Scientist: A loop phenylalanine sits amid this site, touching two binder loops at once. The target is Activator of Hsp90 ATPase homologue 1/2-like C-terminal domain-containing protein, and the binder is a nanobody.

Target: MSHSANGSIERTAEGGLVRFDRLLAFSIEDVWAAITEPARLSDWWPPFTAEITVDLRVGGKLVFVWPDTDFPTFEFTITGLEVPRLLEHTHASPGAWMRWELESTPEGTRLLATYFIPNQNVEMAIERGDIVGLHHSLDRLEPALSGHPAPWDNDAFDEIRAGYAKVENA

Starting binder: EVQLQESGGGLVQAGGSLRLSCAASGSISFFDPMGWYRQAPGKQREVVAVIALDGSARYVDSVKGRFTISRDNAKNTVYLQMNSLKPEDTAVYYCNVRYFYDIKKQEWGKGTLVTVSS

Predicted structure:
């Protein structure tokens, strides 16, 4: 199934580009709502309970507050927006960014997620699970779209991580 | 696996200052906050301060204005500047990293003793 495939990793002079290409049997409007509306986003992206706000405009903020942890607030700035097919925003690490691209298809929606990681952090992001975390979140997107959100599954996370490590060692 | 090593504990008079350091070996994600916790004799371990890689920090109310957490990302090291120390700050101070995506995982240092005498 396409939503279990590993992200492709391309090294550039500036860093790493990680891309996930997923085919979703849902309308572009449903997928767009899942990635932009706070209540929908909370069903699949975060590994913990999050209080989310979204100011959906260029310069607007995506804000995650973690009431059940000691974690500080996460805040990302929207840098690109073309409703309902393009969302781009900053990431927590300096210089990192995420881009979400949607294309309507006869069978539903094609989602291309791109994650840019600055040079010094690509190996660390794989090793510490940043890319693996995004992979697991994306695997949870389809259950959330079907109305059956799946909880964060640390055994699945470990299996995904092992899959990336095997490719690196081969 | 991350290993954490604390230093800087000791005996200090009330009103004095200490600076704790925690060096991490291994890789830490930008989402994986580091922090300081403490455990006084007969008490449960409690959070003191937590800091993310972007410098965002949280403090327990009892130390606000007296303690400052900071980090040097190049050295993978977290500091706790402890000013205006009180006898009730006496505890073993532990460094911690909490993994964001690997939600079952966290790492603790062995601790460093801080004793504040009156």
């Amino acid at each position: 199934m396409s939503h279990s495939a590993n992200g492709s990793i391309e090294r550039t002079a500036e860093g790493g580009l990680v891309r996930f290409d997923r085919l979703l049997a849902f309308s572009i409007e449903d997928v767009w709502a899942a990635i932009t509306e706070p209540a929908r986003l909370s069903d699949w992206w975060p590994p913990f309970t999050a209080e989310i706000t979204v100011d959906l405009r260029v310069g607007g903020k995506l804000v995650f507050v973690w009431p059940d942890t000691d974690f500080p607030t996460f805040e990302f700035t929207i840098t690109g927006l073309e409703v309902p097919r393009l969302l781009e925003h900053t990431h927590a690490s300096p210089g990192a960014w995420m881009r979400w691209e949607l294309e309507s298809t006869p069978e539903g929606t094609r989602l291309l997620a791109t994650y840019f990681i600055p040079n010094q952090n690509v190996e660390m992001a794989i090793e510490r699970g940043d890319i693996v975390g995004l992979h697991h979140s994306l695997d949870r997107l389809e259950p959330a779209l079907s109305g059956h959100p799946a909880p964060w599954d640390n055994d699945a996370f470990d299996e995904i991580r092992a899959g990336y490590a095997k490719v690196e060692n081969a | 696996e991350v290993q954490l090593q604390e230093s800087g504990g000791g005996l200090v008079q009330a009103g004095g200052s200490l600076r704790l350091s925690c060096a991490a070996s291994g890789s830490i994600s930008f989402f994986d906050p580091m922090g300081w916790y403490r455990q006084a004799p007969g008490k449960q371990r409690e959070v003191v301060a937590v800091i993310a890689l972007d410098g965002s920090a949280r403090y327990v109310d009892s130390v606000k204005g007296r303690f400052t957490i900071s980090r040097d990302n190049a050295k993978n090291t977290v500091y706790l500047q402890m000013n205006s120390l009180k006898p009730e700050d006496t505890a073993v101070y532990y460094c911690n990293v909490r993994y964001f995506y690997d939600i079952k995982k966290q790492e603790w240092g062995k601790g460093t003793l801080v004793t504040v005498s009156s």

Colleague: That is target F71, numbering sequentially along each chain rather than by an antibody scheme. All structures and binding changes here are computed, not measured. Each candidate carries binder substitutions and is compared with the reference, the best design so far.

Scientist: Is S29->R with V50->H and K104->L a gain or a loss for binding?

Colleague: A large predicted loss. Originally, S29 hydrogen-bonds to target D130, V50 rests against target D70 and P72, and K104 touches target N154. The candidate cannot be placed reliably, so the cause is unclear.

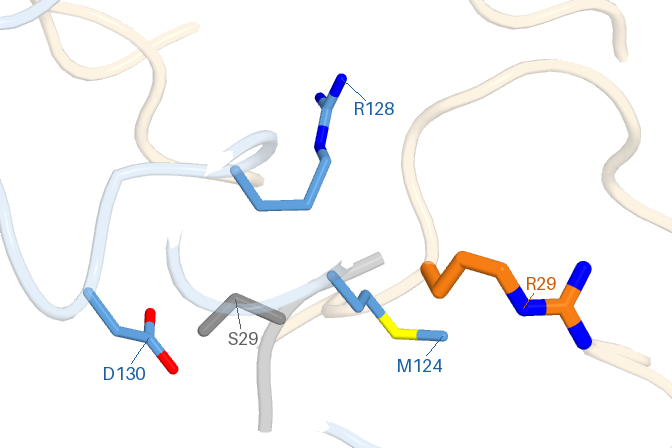
S29->R overlaid on the earlier pose near target R128 and D130, with the old side chain gray, the new orange and target residues blue. Each close-up shows one of several predicted models, with close polar atoms joined by dashes; the text counts only contacts that most of the models share.

Scientist: If the reference acquires R98->K, which way does binding move?

Colleague: Probably nowhere, by the prediction. Either positive side chain in CDR3 lies against target F71, so the reference stays.

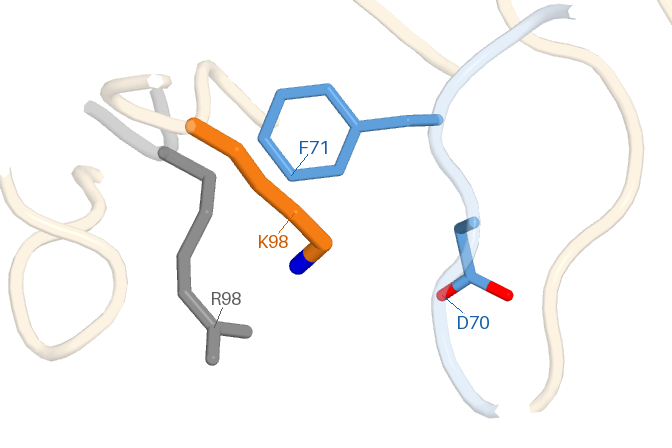
R98->K beside target D70 and F71.

Scientist: Does F31->K make the association less stable?

Colleague: Yes, as modelled. In CDR1, F31 meets target F74, F76, H91 and A92. Lysine keeps only F74 and adds a salt bridge to target D130, apparently too little to replace the ring's packing.

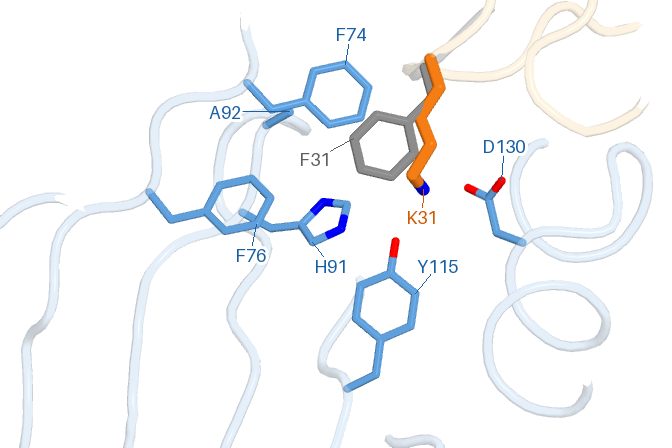
F31->K among target F74, F76, H91, A92 and D130.

Scientist: Would S27->A, Y99->L and F100->L mature affinity?

Colleague: No, predicted affinity erodes sharply. S27 and Y99 hydrogen-bond to target R128, while F100 nestles among target W45, P47, F48, W66, F71 and F74. No dependable pose emerges, and the three effects cannot be separated.

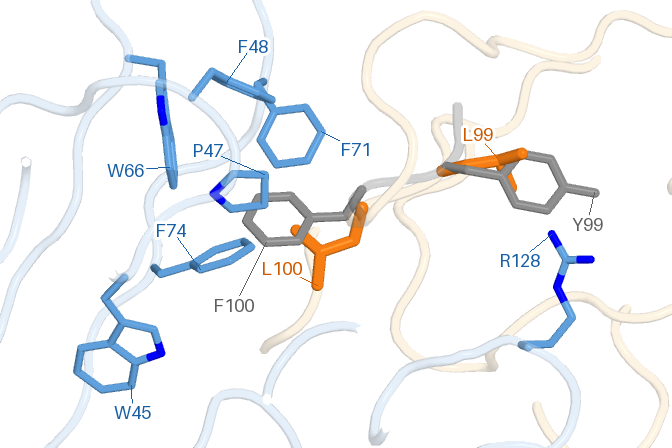
F100->L and Y99->L with target F48, W66, F71 and R128.

Scientist: Do R58->Y and F100->M amount to a gain or a loss?

Colleague: A large computed loss. In CDR2, R58 hydrogen-bonds to the backbone of target T69 and F71, whereas tyrosine finds no lasting contact. Methionine keeps most of F100's partners but loses target W45. Either change could be responsible.

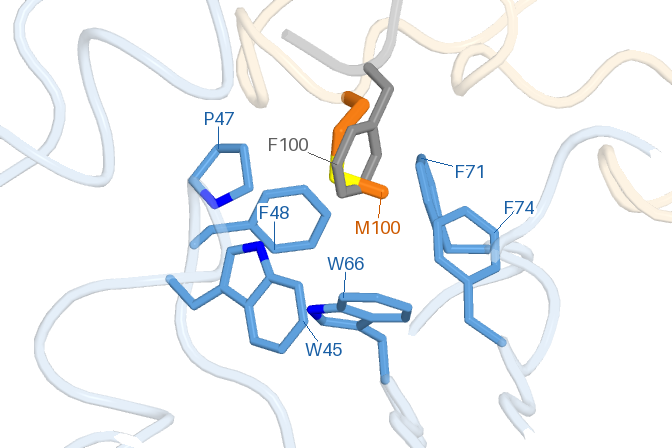
F100->M among target W45, F48, W66 and F74.

Scientist: Where would binding go with F31->Q and Y101->N?

Colleague: Far downward, the prediction says, with no trustworthy pose. Small amides replace two rings: F31 by target F74, and Y101, which lies along target G129, D130, G133, W152 and F157. Lost packing is a plausible cause.

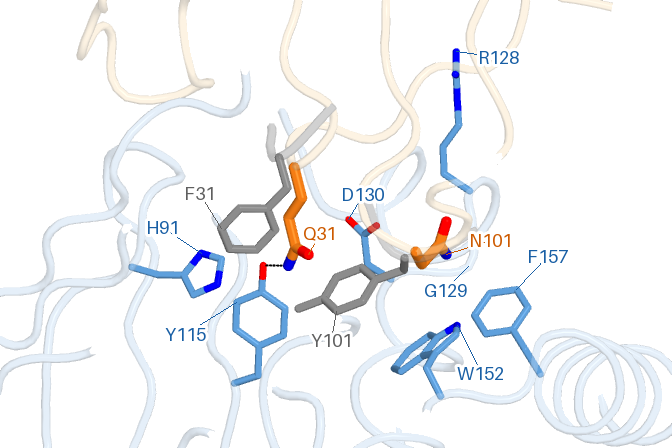
Y101->N and F31->Q near target H91, D130, W152 and F157.

Scientist: Does L53->F destabilize the complex?

Colleague: No, the modelled association becomes more stable. This CDR2 leucine has no consistent partner, but phenylalanine reaches target S93, P94 and M124, probably burying more surface with its larger side chain. This candidate becomes the reference.

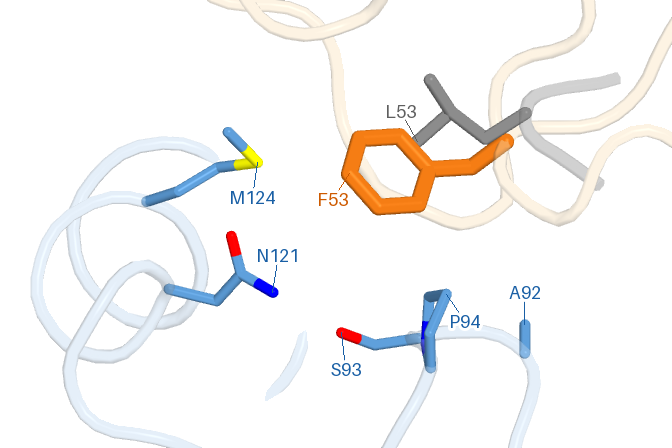
L53->F beside target S93, P94 and M124.

Scientist: Are F30->Y and Y101->G affinity-maturing together?

Colleague: No, expected affinity falls steeply. F30 touches a target patch including S93, M124 and A125. Tyrosine adds a hydroxyl there, while glycine removes the ring beside target W152. Without a reliable pose, neither can be singled out.

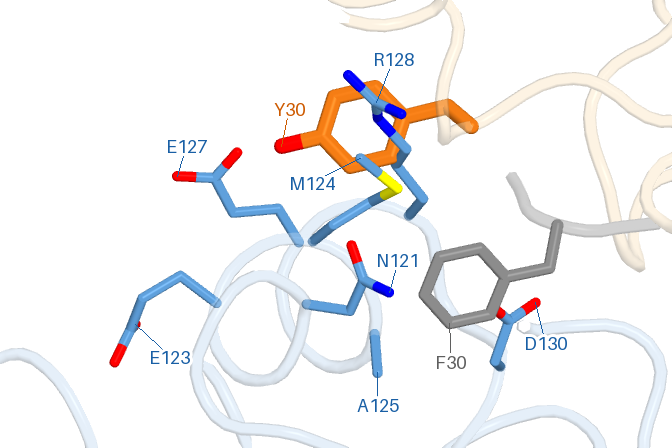
F30->Y overlaid on the earlier pose near target N121, M124 and A125.

Scientist: Is D54->N a gain or a loss?

Colleague: A predicted wash, so it is not kept. Aspartate only grazes target A92, and asparagine grazes target E75 and A92, suggesting this charge matters little.

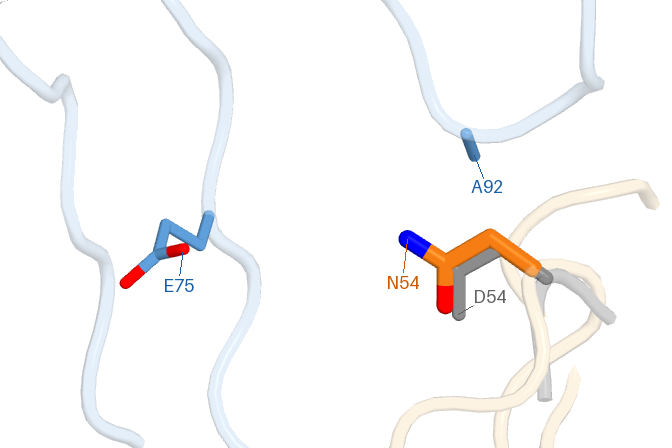
D54->N near target E75 and A92.

Scientist: Suppose the reference takes F100->Q. How does binding move?

Colleague: Sharply downward, as computed. Phenylalanine fills the target's aromatic pocket, but glutamine merely brushes target P47, F48, F71 and D130. Binder F31 also loses target W45 and F76. A polar amide seems a poor match for these nonpolar walls.

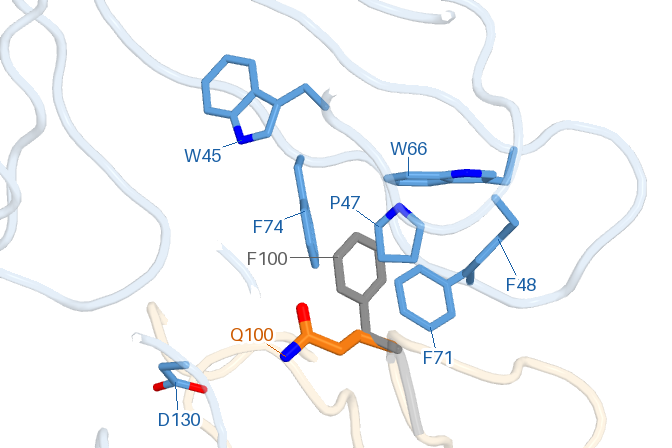
F100->Q among target P47, F48, W66 and F71.

Scientist: Is the association less stable with P33->L and D54->N?

Colleague: No, it is predicted to be more stable, and both enter the reference. P33 touches target F71 and P72; leucine touches target D70 and F71. The pose shifts, bringing binder A52 and F53 against target P72, which N54 only skims. Since D54->N alone is neutral, leucine is the likelier contributor.

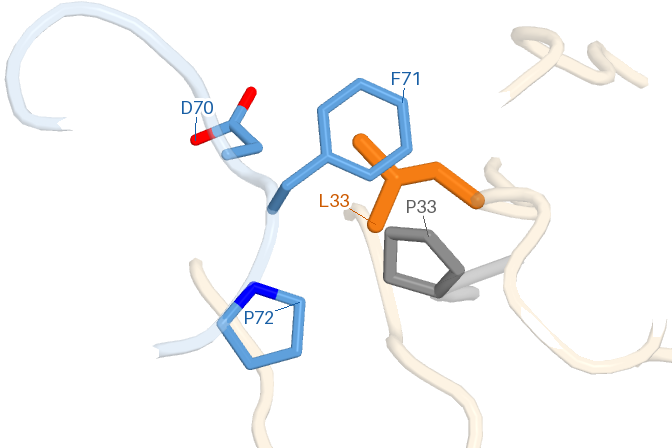
P33->L beside target D70, F71 and P72.

Scientist: Would F31->I count as affinity maturation?

Colleague: No, it erodes modelled affinity. Isoleucine keeps target F74 but loses target H91. Taken with the lysine result, this suggests the flat ring matters beyond simple hydrophobicity.

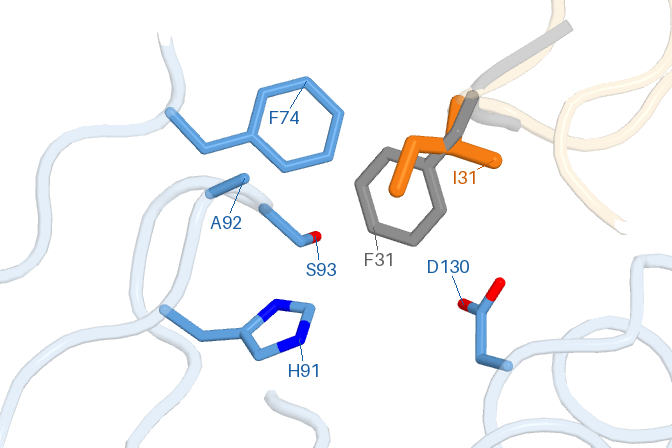
F31->I near target F74, H91 and A92.

Scientist: What about A52->L, R58->K and K104->D: gain or loss?

Colleague: A predicted gain, and all three join the reference. L52 extends alanine's contact with target P72 to F71 and F74. Position 58 trades a salt bridge with target D70 for packing against D70 and P72. Position 104 has no persistent contact before or after. Fuller packing may help, but no substitution is isolated.

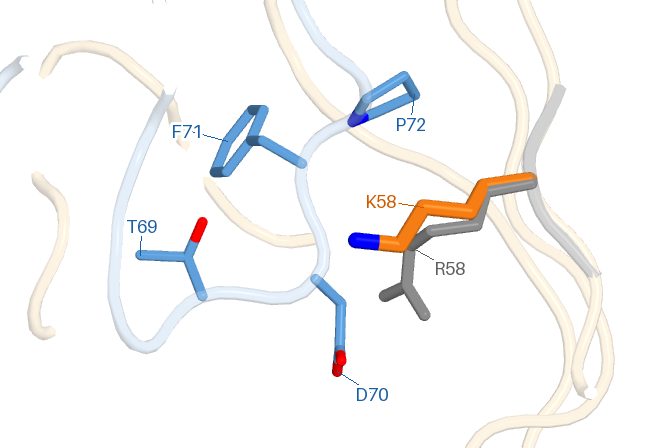
R58->K near target D70 and P72, with the old binder overlaid on the new pose.

Scientist: Which direction does binding take with K58->S and F100->E?

Colleague: Steeply downward in the prediction, with no credible pose. Serine shortens the side chain lying against target D70 and P72, and glutamate would put a charge in the aromatic pocket. Both could be costly.

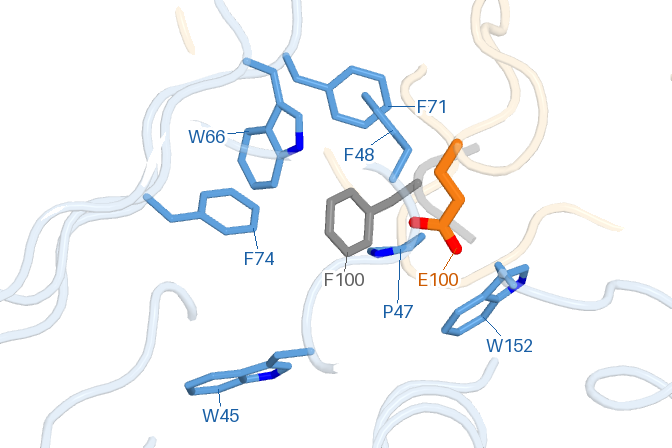
F100->E with target F48, W66, F71 and F74.

Scientist: Do S29->G and Y101->L loosen the association?

Colleague: Yes, computed stability drops. Glycine hardly reaches target R128, where serine rests. Leucine retains Y101's backbone hydrogen bond to target W152 and its packing against W152 and F157, but loses target G133. The blame cannot be divided between them.

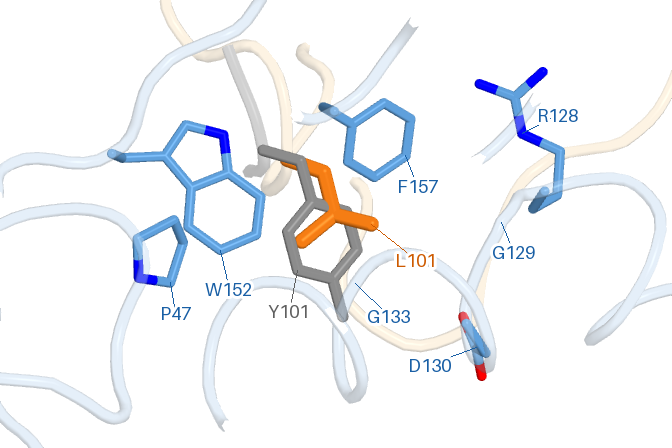
Y101->L beside target G133, W152 and F157.

Scientist: Does S29->K mature affinity?

Colleague: No, predicted affinity declines. Lysine keeps target R128 and adds target G129 and D130, while binder F53 loses target S93. These contacts do not clearly explain the decline.

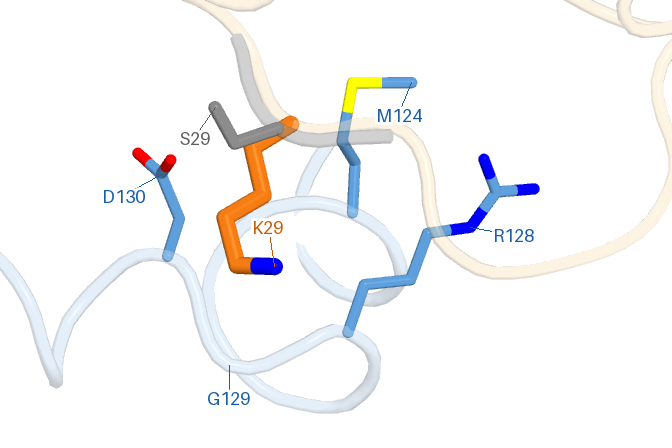
S29->K near target R128, G129 and D130.

Scientist: Does binding gain or lose from K58->H with F100->Y?

Colleague: It is expected to lose heavily. Histidine keeps target P72 but gives up target D70. Tyrosine has the same pocket partners as phenylalanine. Burying its hydroxyl may carry a penalty, though the pairing leaves that uncertain.

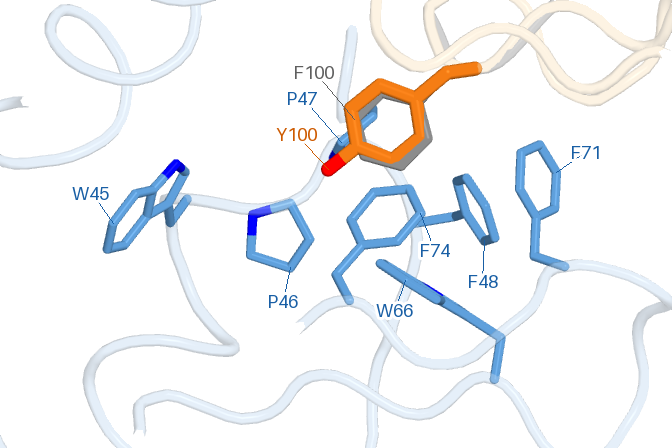
F100->Y among target P47, F48, W66, F71 and F74.

Scientist: If the reference acquires F30->K, F100->Y and Y101->W, where does binding go?

Colleague: Far downward, as modelled. K30 leaves phenylalanine's broad patch for target E127, and binder F31 loses target F74 and F76. Y100 keeps the pocket contacts, while W101 adds contacts, including a hydrogen bond to target D130. Those additions apparently cannot offset the disruption.

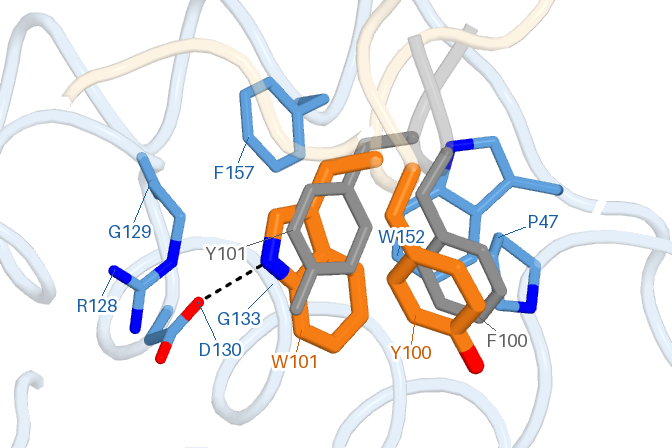
Y101->W and F100->Y near target P47, D130, W152 and F157.

Scientist: Which design is best overall?

Colleague: The reference carrying P33->L, A52->L, L53->F, D54->N, R58->K and K104->D, which is predicted to bind far better than the start.

Final binder: EVQLQESGGGLVQAGGSLRLSCAASGSISFFDLMGWYRQAPGKQREVVAVILFNGSAKYVDSVKGRFTISRDNAKNTVYLQMNSLKPEDTAVYYCNVRYFYDIDKQEWGKGTLVTVSS

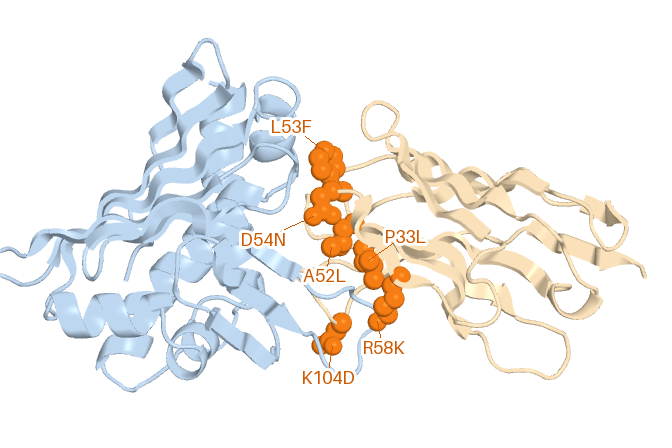
The final complex, with the target pale blue, the binder pale orange and side chains that differ from the start as orange spheres.

Scientist: So what does this target want from a binder?

Colleague: The predictions favor phenylalanine at three binder positions: 100 in the pocket lined by target F48, W66, F71 and F74, 31 against target F74 and H91, and 53 beside target P94 and M124. Single substitutions support each. They also favor keeping F30 by the target's M124 helix and Y101 by target W152 and F157, though that evidence comes from combined changes.

Around the target loop from D70 to P72, the favored design has leucines at binder positions 33 and 52 and lysine at 58, with binder Y37 hydrogen-bonding to target D70. Binder positions 54 and 98 appear to tolerate conservative changes.

The predictions argue against lysine at binder position 29, lysine or isoleucine at 31, and polar side chains at 100. Every candidate that replaces F100 fares far worse, even those carrying tyrosine.